The site on this thioredoxin family protein poses a mixed chemical problem. Nonpolar side chains from its helices and strands lie among aspartate, lysine and arginine residues, so a binder must cover a greasy surface while accommodating nearby charges. The binder here is a nanobody of 116 residues, numbered sequentially along the chain, as is the target. All structures and outcomes come from computational prediction rather than measurement, and real binding may differ.

Target sequence: MPHEEARQSDVLTLTTENFDELAVRSPIPVLVEFGAPWCADCRRLDAAVGALAVRYRGTVRFGRVDVEREPKLAVLCGAGGLPSVLLMQKGRMYAHVGGALPLPHYERLLDRLLSGKPAGGRE

Starting design: EVQLVESGGGLVQAGGSLGLSCSASGLDFLFAYVGWYRQAPGKQREFVARITFTGTTKYADTVKGRFTISRDNAKNTVYLQMNSLKPEDTAVYYCSSELGNDEEYWGQGTLVTVSS

Backbone model:
């Protein structure tokens, strides 16, 4: 069944070769999802990330790292368990979140990032 | 308040070796490009070596094969091992860090003197 809002190219495939250009040097904030094809929780997070990519199109860049294909990149970025999400801005880590959390959690983090607030500040 | 601090400079005989280090505070090197530049008296500053966060390196032709750049993210430190030193390597060596497209930082430099 076709989807109303196709999400191809909304979530970039990130690799060791393109991570610097697409994530570290991105002119806008970046959300990076770390996962693997065999990971059930990662598939749930994939759906949430797809929805986020549509909602924040143009204001946040979204990417996905397959940790089986890019194990060194996963280790360098501190992806200790699957799934995990890394939020970056101006080449700095803003937040690193383990597990597949509900969509509103990521929305709150992104909204705080875009408003210039710290990730770990009070609610 | 970002600070880059170089150390390890000094006087060494030609043919000798010297290791420099660059430590950062207020800045995590994790995603940074970190490089070494040098400036001899009366000369323009020149590129020596650079390392990316994935460990990819680049060297000036004049030092290739003699100098090795490396990083230790746990210590937030980048190193420059200089072997087979020549008098023309005499310079003030500067660590620089580039983070994203917006931020560039420099240390105060450390003097390396290579005598005949």
């Amino acid at each position: 069944m076709p989807h109303e809002e196709a999400r191809q190219s909304d979530v970039l495939t990130l690799t060791t070769e393109n991570f610097d250009e697409l994530a570290v040097r991105s002119p806008i904030p970046v959300l990076v999802e770390f996962g693997a094809p065999w990971c059930a929780d990662c598939r749930r997070l994939d759906a949430a990330v797809g929805a986020l990519a549509v909602r924040y199109r143009g204001t946040v860049r979204f990417g996905r790292v397959d940790v089986e294909r890019e194990p060194k990149l996963a280790v360098l970025c501190g992806a200790g368990g699957l799934p995990s999400v890394l939020l970056m801005q101006k080449g700095r880590m803003y937040a690193h979140v383990g597990g597949a959390l509900p969509l509103p959690h990521y929305e709150r983090l992104l909204d705080r990032l875009l408003s210039g607030k710290p990730a770990g500040g009070r609610e | 308040e970002v600070q880059l601090v170089e150390s390890g400079g000094g006087l060494v005989q030609a043919g000798g070796s010297l290791g420099l280090s660059c430590s950062a505070s207020g800045l995590d090197f994790l995603f940074a490009y970190v490089g070494w530049y040098r400036q001899a008296p009366g000369k323009q500053r020149e590129f020596v070596a650079r390392i990316t966060f994935t460990g990819t390196t680049k060297y000036a032709d004049t030092v290739k094969g003699r100098f090795t750049i490396s990083r230790d993210n746990a210590k937030n430190t980048v190193y420059l091992q200089m072997n087979s030193l020549k008098p023309e390597d005499t310079a003030v060596y500067y660590c620089s860090s580039e983070l994203g497209n917006d931020e560039e930082y420099w240390g105060q430099g450390t003097l390396v003197t290579v005598s005949s």

In the starting model, the binder's Phe31 (CDR1) and Phe53 (CDR2) cover the nonpolar surface, Tyr33 (CDR1) meets the target's Asp20, and CDR3 reaches the target's Arg25 and Arg92. This design is the first running best.

## Trial 1: F31W

Following F31W, predicted binding to the target is greatly reduced. Phe31 rests against the target's Phe19, Val24, Cys77, Leu86, Met88 and Gly91. With tryptophan the model finds no reliable pose, perhaps because the larger ring does not fit among them.

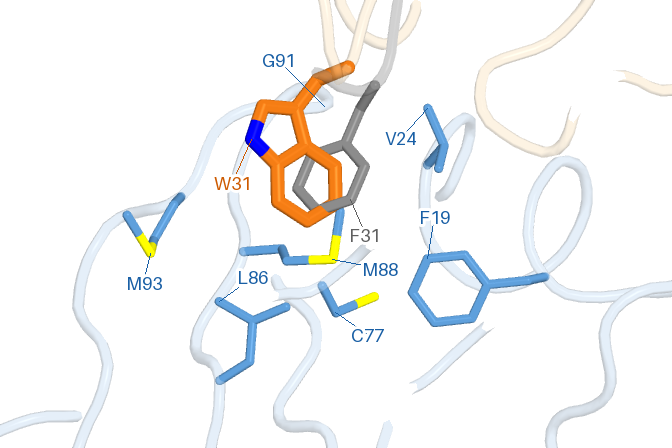
F31W beside the target's Phe19, Val24, Cys77 and Met88, with the old side chain gray, the new one orange and target residues blue. Each close-up shows one of several predicted models, with close polar atoms joined by dashes; the text counts only contacts that most of the models share.

## Trial 2: E103D

With the running best as the baseline, E103D keeps predicted affinity about level. Glu103 in CDR3 forms a salt bridge with the target's Arg92, which the shorter aspartate scarcely reaches. The bridge therefore seems to contribute little, although glutamate is retained.

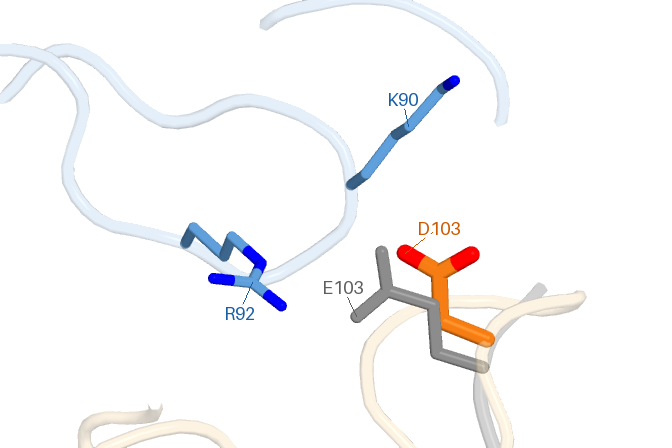
E103D beside the target's Lys90 and Arg92.

## Trial 3: L30F

If L30F is made, the binder is expected to bind worse. Leu30 in CDR1 only grazes the target's Leu76 and Met93, and phenylalanine leaves the pose uncertain. Such faint contacts do not explain the loss.

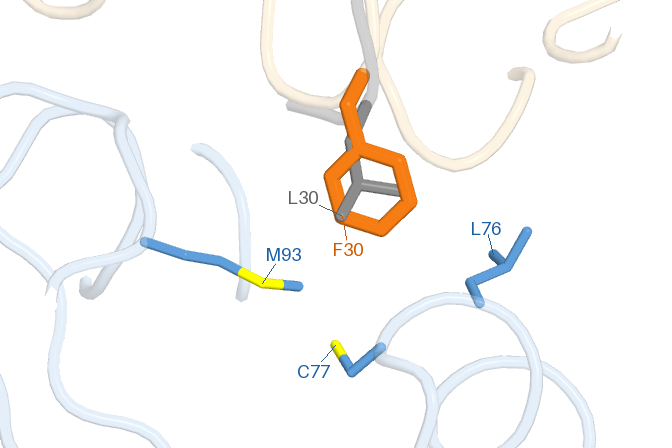
L30F beside the target's Leu76, Cys77 and Met93.

## Trial 4: Y33N/G100Y

The binder bearing Y33N/G100Y is predicted to stick less well than the running best. Tyr33 hydrogen-bonds to the target's Asp20 and lies against Arg25, which also bonds to the backbone of the binder's Gly100 in CDR3. The variant has no dependable pose, and the effects of its edits cannot be separated.

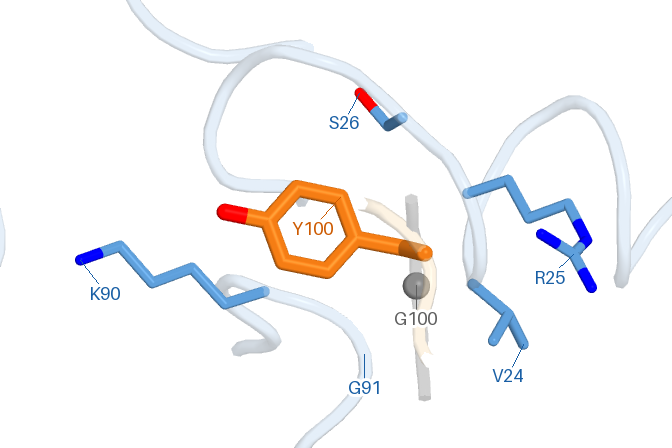
G100Y beside the target's Val24, Arg25 and Lys90.

## Trial 5: Y33F

Y33F is predicted to be strongly favorable for binding. Removing the hydroxyl sacrifices the hydrogen bond to the target's Asp20, but the ring stays against Asp20 and Arg25 and now also meets Val24. The binder's Thr52 and the Thr54 backbone, both in CDR2, gain hydrogen bonds to Asp20. Meanwhile its Leu99 loosens from the target's Gly91 and Arg92, and its Gly100 loses the bond to Arg25.

The hydroxyl may have kept CDR2 from engaging the aspartate, so that giving up one hydrogen bond permits a better arrangement. Y33F is carried forward.

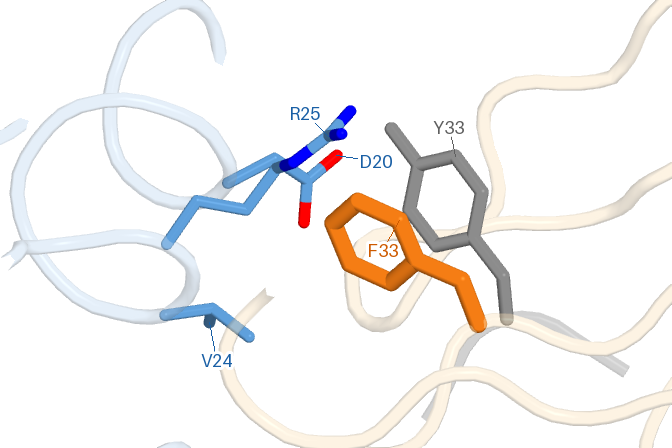
Y33F beside the target's Asp20, Val24 and Arg25.

## Trial 6: L99A/G100S

Following L99A/G100S, modelled binding is reduced. Both CDR3 positions previously make only light contact, and Ala99 merely brushes the target's Lys90. Ser100 leans on the target's Arg25 and hydrogen-bonds to its Gly91 backbone, but the binder's Asn101 loses a hydrogen bond to Arg25. That exchange or the smaller side chain at 99 could be responsible.

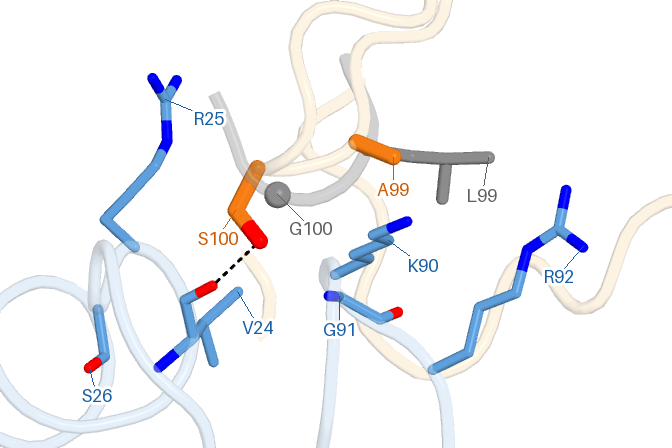
L99A/G100S beside the target's Arg25, Lys90, Gly91 and Arg92.

## Trial 7: G100Y

Against the running best, G100Y alone sharply lowers predicted affinity. Where glycine skims the target's Val24, Lys90 and Gly91, tyrosine presses on Ser26, Pro27 and Lys90. The binder's Asn101 again loses a bond to the target's Arg25. Together with the serine variant, this suggests that a side chain at 100 disturbs the loop even while adding contacts.

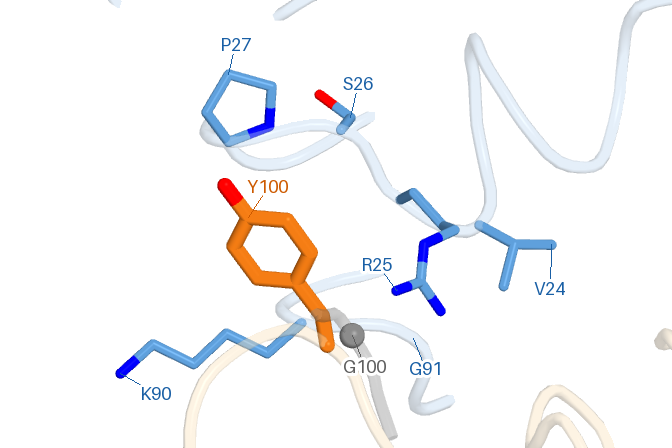
G100Y beside the target's Arg25, Ser26, Pro27 and Lys90.

## Trial 8: T54I

If T54I is made, the binder is expected to bind worse. Thr54 now hydrogen-bonds to the target's Asp20 through both side chain and backbone, whereas isoleucine lies against Thr16, Leu73 and Leu76. The binder's aromatic rings also change partners, with Phe33 leaving the target's Val24. The new nonpolar contact apparently cannot repay the lost bonds to the carboxylate.

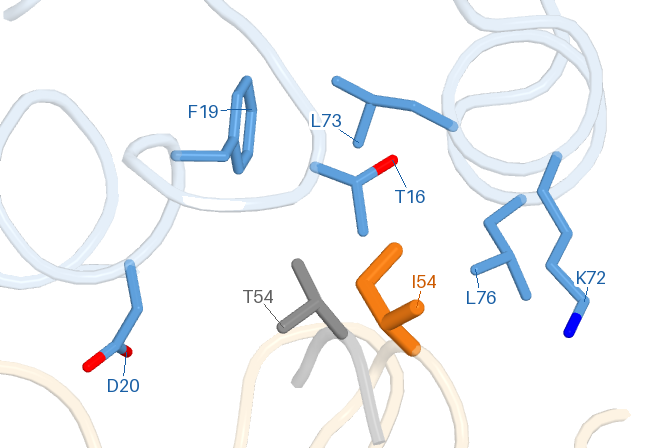
T54I beside the target's Thr16, Asp20, Leu73 and Leu76.

## Trial 9: F53I/E103V

The binder bearing F53I/E103V is predicted to stick far less well than the running best, and has no reliable pose. The edits remove the ring that covers the target's Phe19, Val24, Leu76 and Cys77, along with the charge paired with Arg92. Since Asp103 was tolerated, the ring is the likelier cause, though neither edit is isolated.

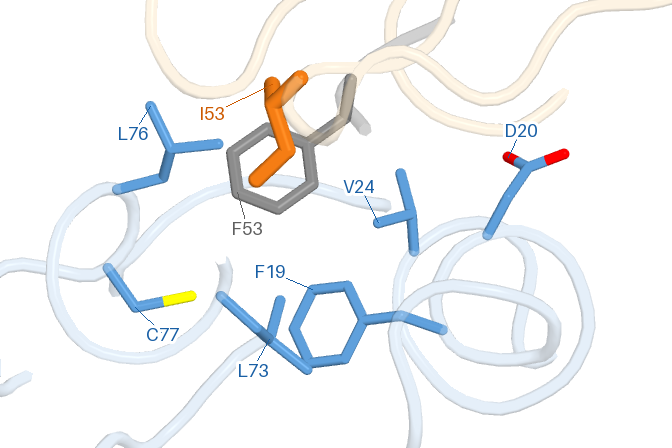
F53I beside the target's Phe19, Val24, Leu76 and Cys77.

## Trial 10: F31Y

F31Y is predicted to be highly unfavorable for binding. In the running best, Phe31 sits against the target's Val24, Met88, Gly91, Arg92 and Met93. Tyrosine cannot be placed with confidence, possibly because its hydroxyl lacks room or a polar partner in these largely nonpolar surroundings.

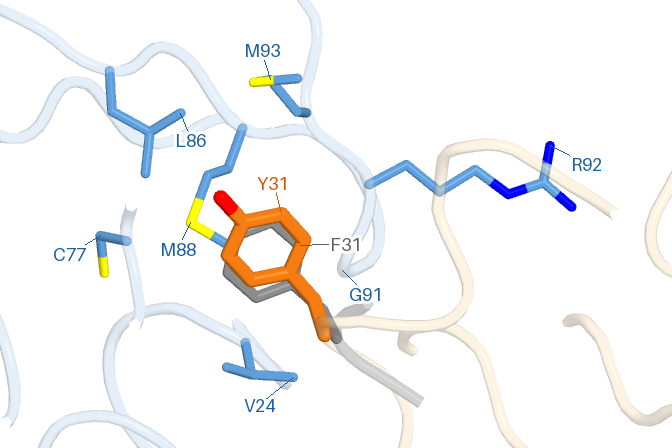
F31Y beside the target's Val24, Met88, Arg92 and Met93.

## Trial 11: F53M/E103Q

Following F53M/E103Q, computed binding falls steeply and the pose becomes uncertain. Methionine remains nonpolar but lacks the flat face that Phe53 presents to the target's Phe19 and its neighbors. Glutamine preserves the length of Glu103 but cannot form a salt bridge with the target's Arg92. Ring and charge again disappear together, leaving their shares unresolved.

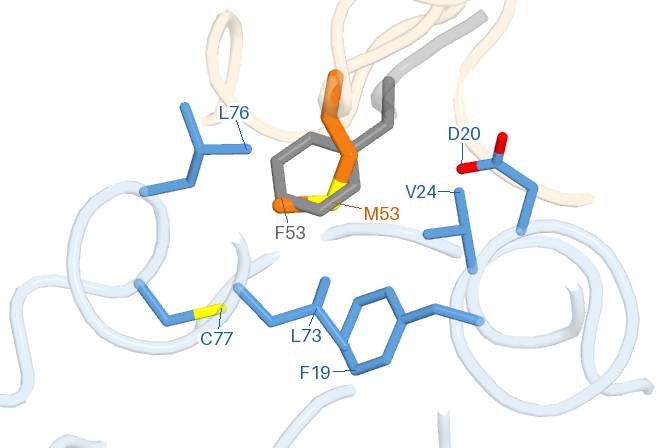
F53M beside the target's Phe19, Val24, Leu76 and Cys77.

## Trial 12: F33K

Relative to the running best, F33K greatly lowers predicted affinity. Lysine trades the ring's contacts with the target's Asp20, Val24 and Arg25 for a salt bridge to Asp20, placing its positive charge close to Arg25. The binder's Thr52 and Thr54 backbone lose their bonds to Asp20, despite new packing elsewhere. As with tyrosine, bonding to the aspartate from position 33 seems to displace CDR2, here with repulsion added.

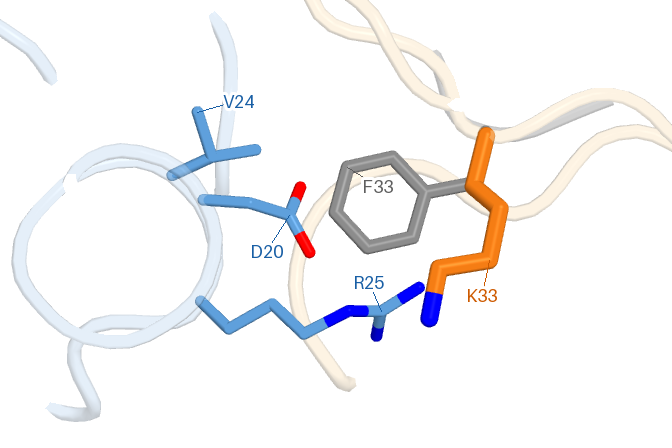
F33K beside the target's Asp20, Val24 and Arg25.

## Trial 13: F31I/D102Y

If F31I/D102Y is made, the binder is expected to bind much worse. Isoleucine replaces the ring seated against the target's Val24, Met88 and Met93, while tyrosine replaces a CDR3 aspartate that hardly reaches the target's Lys90. No trustworthy pose emerges. Earlier results cast suspicion on position 31, but D102Y may contribute.

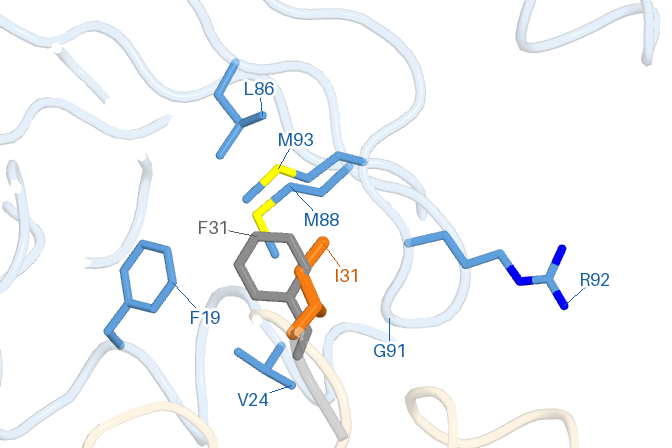
F31I beside the target's Val24, Met88 and Met93.

## Trial 14: G55E

The binder bearing G55E is predicted to stick better than the running best. Gly55 in CDR2 has no steady contact, whereas glutamate lies along the target's Lys72 and forms a salt bridge with it. The gain plausibly comes from adding a complementary charge without displacing existing contacts. G55E joins Y33F in the running best.

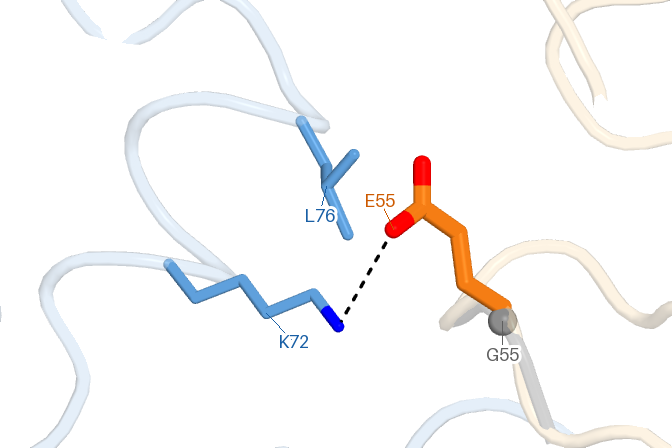
G55E beside the target's Lys72 and Leu76.

## Trial 15: F31D/F33N

F31D/F33N is predicted to be very unfavorable for binding. Both CDR1 rings, which flank the target's Val24, give way to small polar groups, and no convincing pose remains. Lost nonpolar coverage and the cost of burying a carboxylate near the target's Met88 are plausible, inseparable causes.

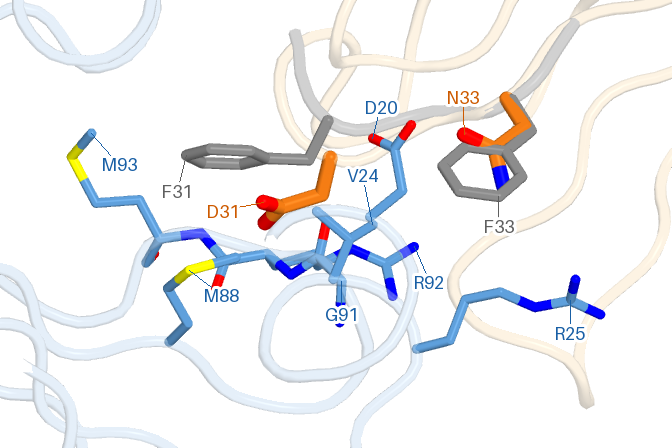
F31D/F33N laid onto the earlier design's pose, beside the target's Asp20, Val24, Arg25 and Met88.

## Trial 16: L99V/N101V

Following L99V/N101V, predicted binding is enhanced. Leu99 and Asn101 by now touch the target only lightly, whereas Val99 settles against its Arg92 and Val101 against its Arg25. The binder's Phe31 loses contact with the target's Gly91. Compact valines may suit the hydrocarbon stems of these arginines, though neither edit can be credited alone. Both are carried forward.

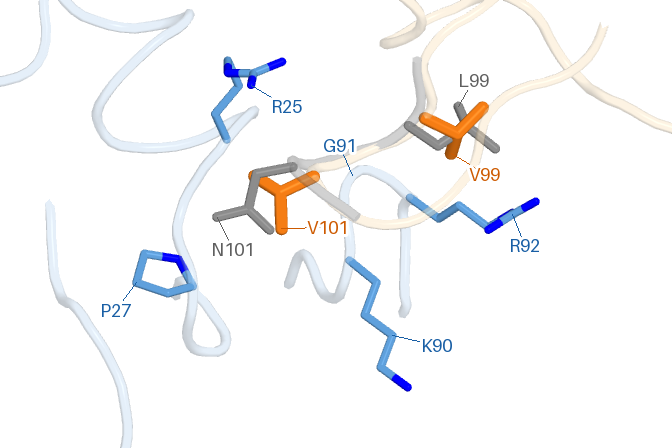
L99V/N101V beside the target's Arg25, Gly91 and Arg92.

## The final design and the demands of the site

The overall best design carries Y33F/G55E/L99V/N101V. It is predicted to bind far better than the starting design, with a confidently modelled interface.

Final design: EVQLVESGGGLVQAGGSLGLSCSASGLDFLFAFVGWYRQAPGKQREFVARITFTETTKYADTVKGRFTISRDNAKNTVYLQMNSLKPEDTAVYYCSSEVGVDEEYWGQGTLVTVSS

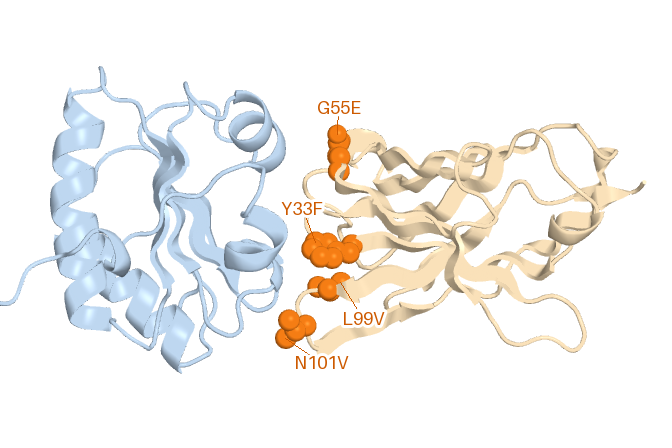
The final complex, with the target pale blue, the binder pale orange and side chains that differ from the start as orange spheres.

The predictions favor a core of phenylalanines at binder positions 31, 33 and 53, gathered around the target's Val24, although position 53 is never tested alone. Around this core they favor Thr52 and Thr54 as hydrogen-bond donors to the target's Asp20, and glutamate at 55 facing its Lys72. In CDR3, the preferred arrangement has valines at 99 and 101 against the target's arginines, with glycine between them. The binder's Glu98 and Glu103 pair with the target's Arg25 and Arg92 respectively, though the former is untested and the latter can be shortened at little predicted cost.

The predictions disfavor larger or hydroxylated rings at 31, polar or positive groups at 33, added bulk at 30 or 100, and a purely nonpolar side chain at 54. A new contact appears worthwhile chiefly when it leaves the aromatic core and the bonds to the target's Asp20 in place.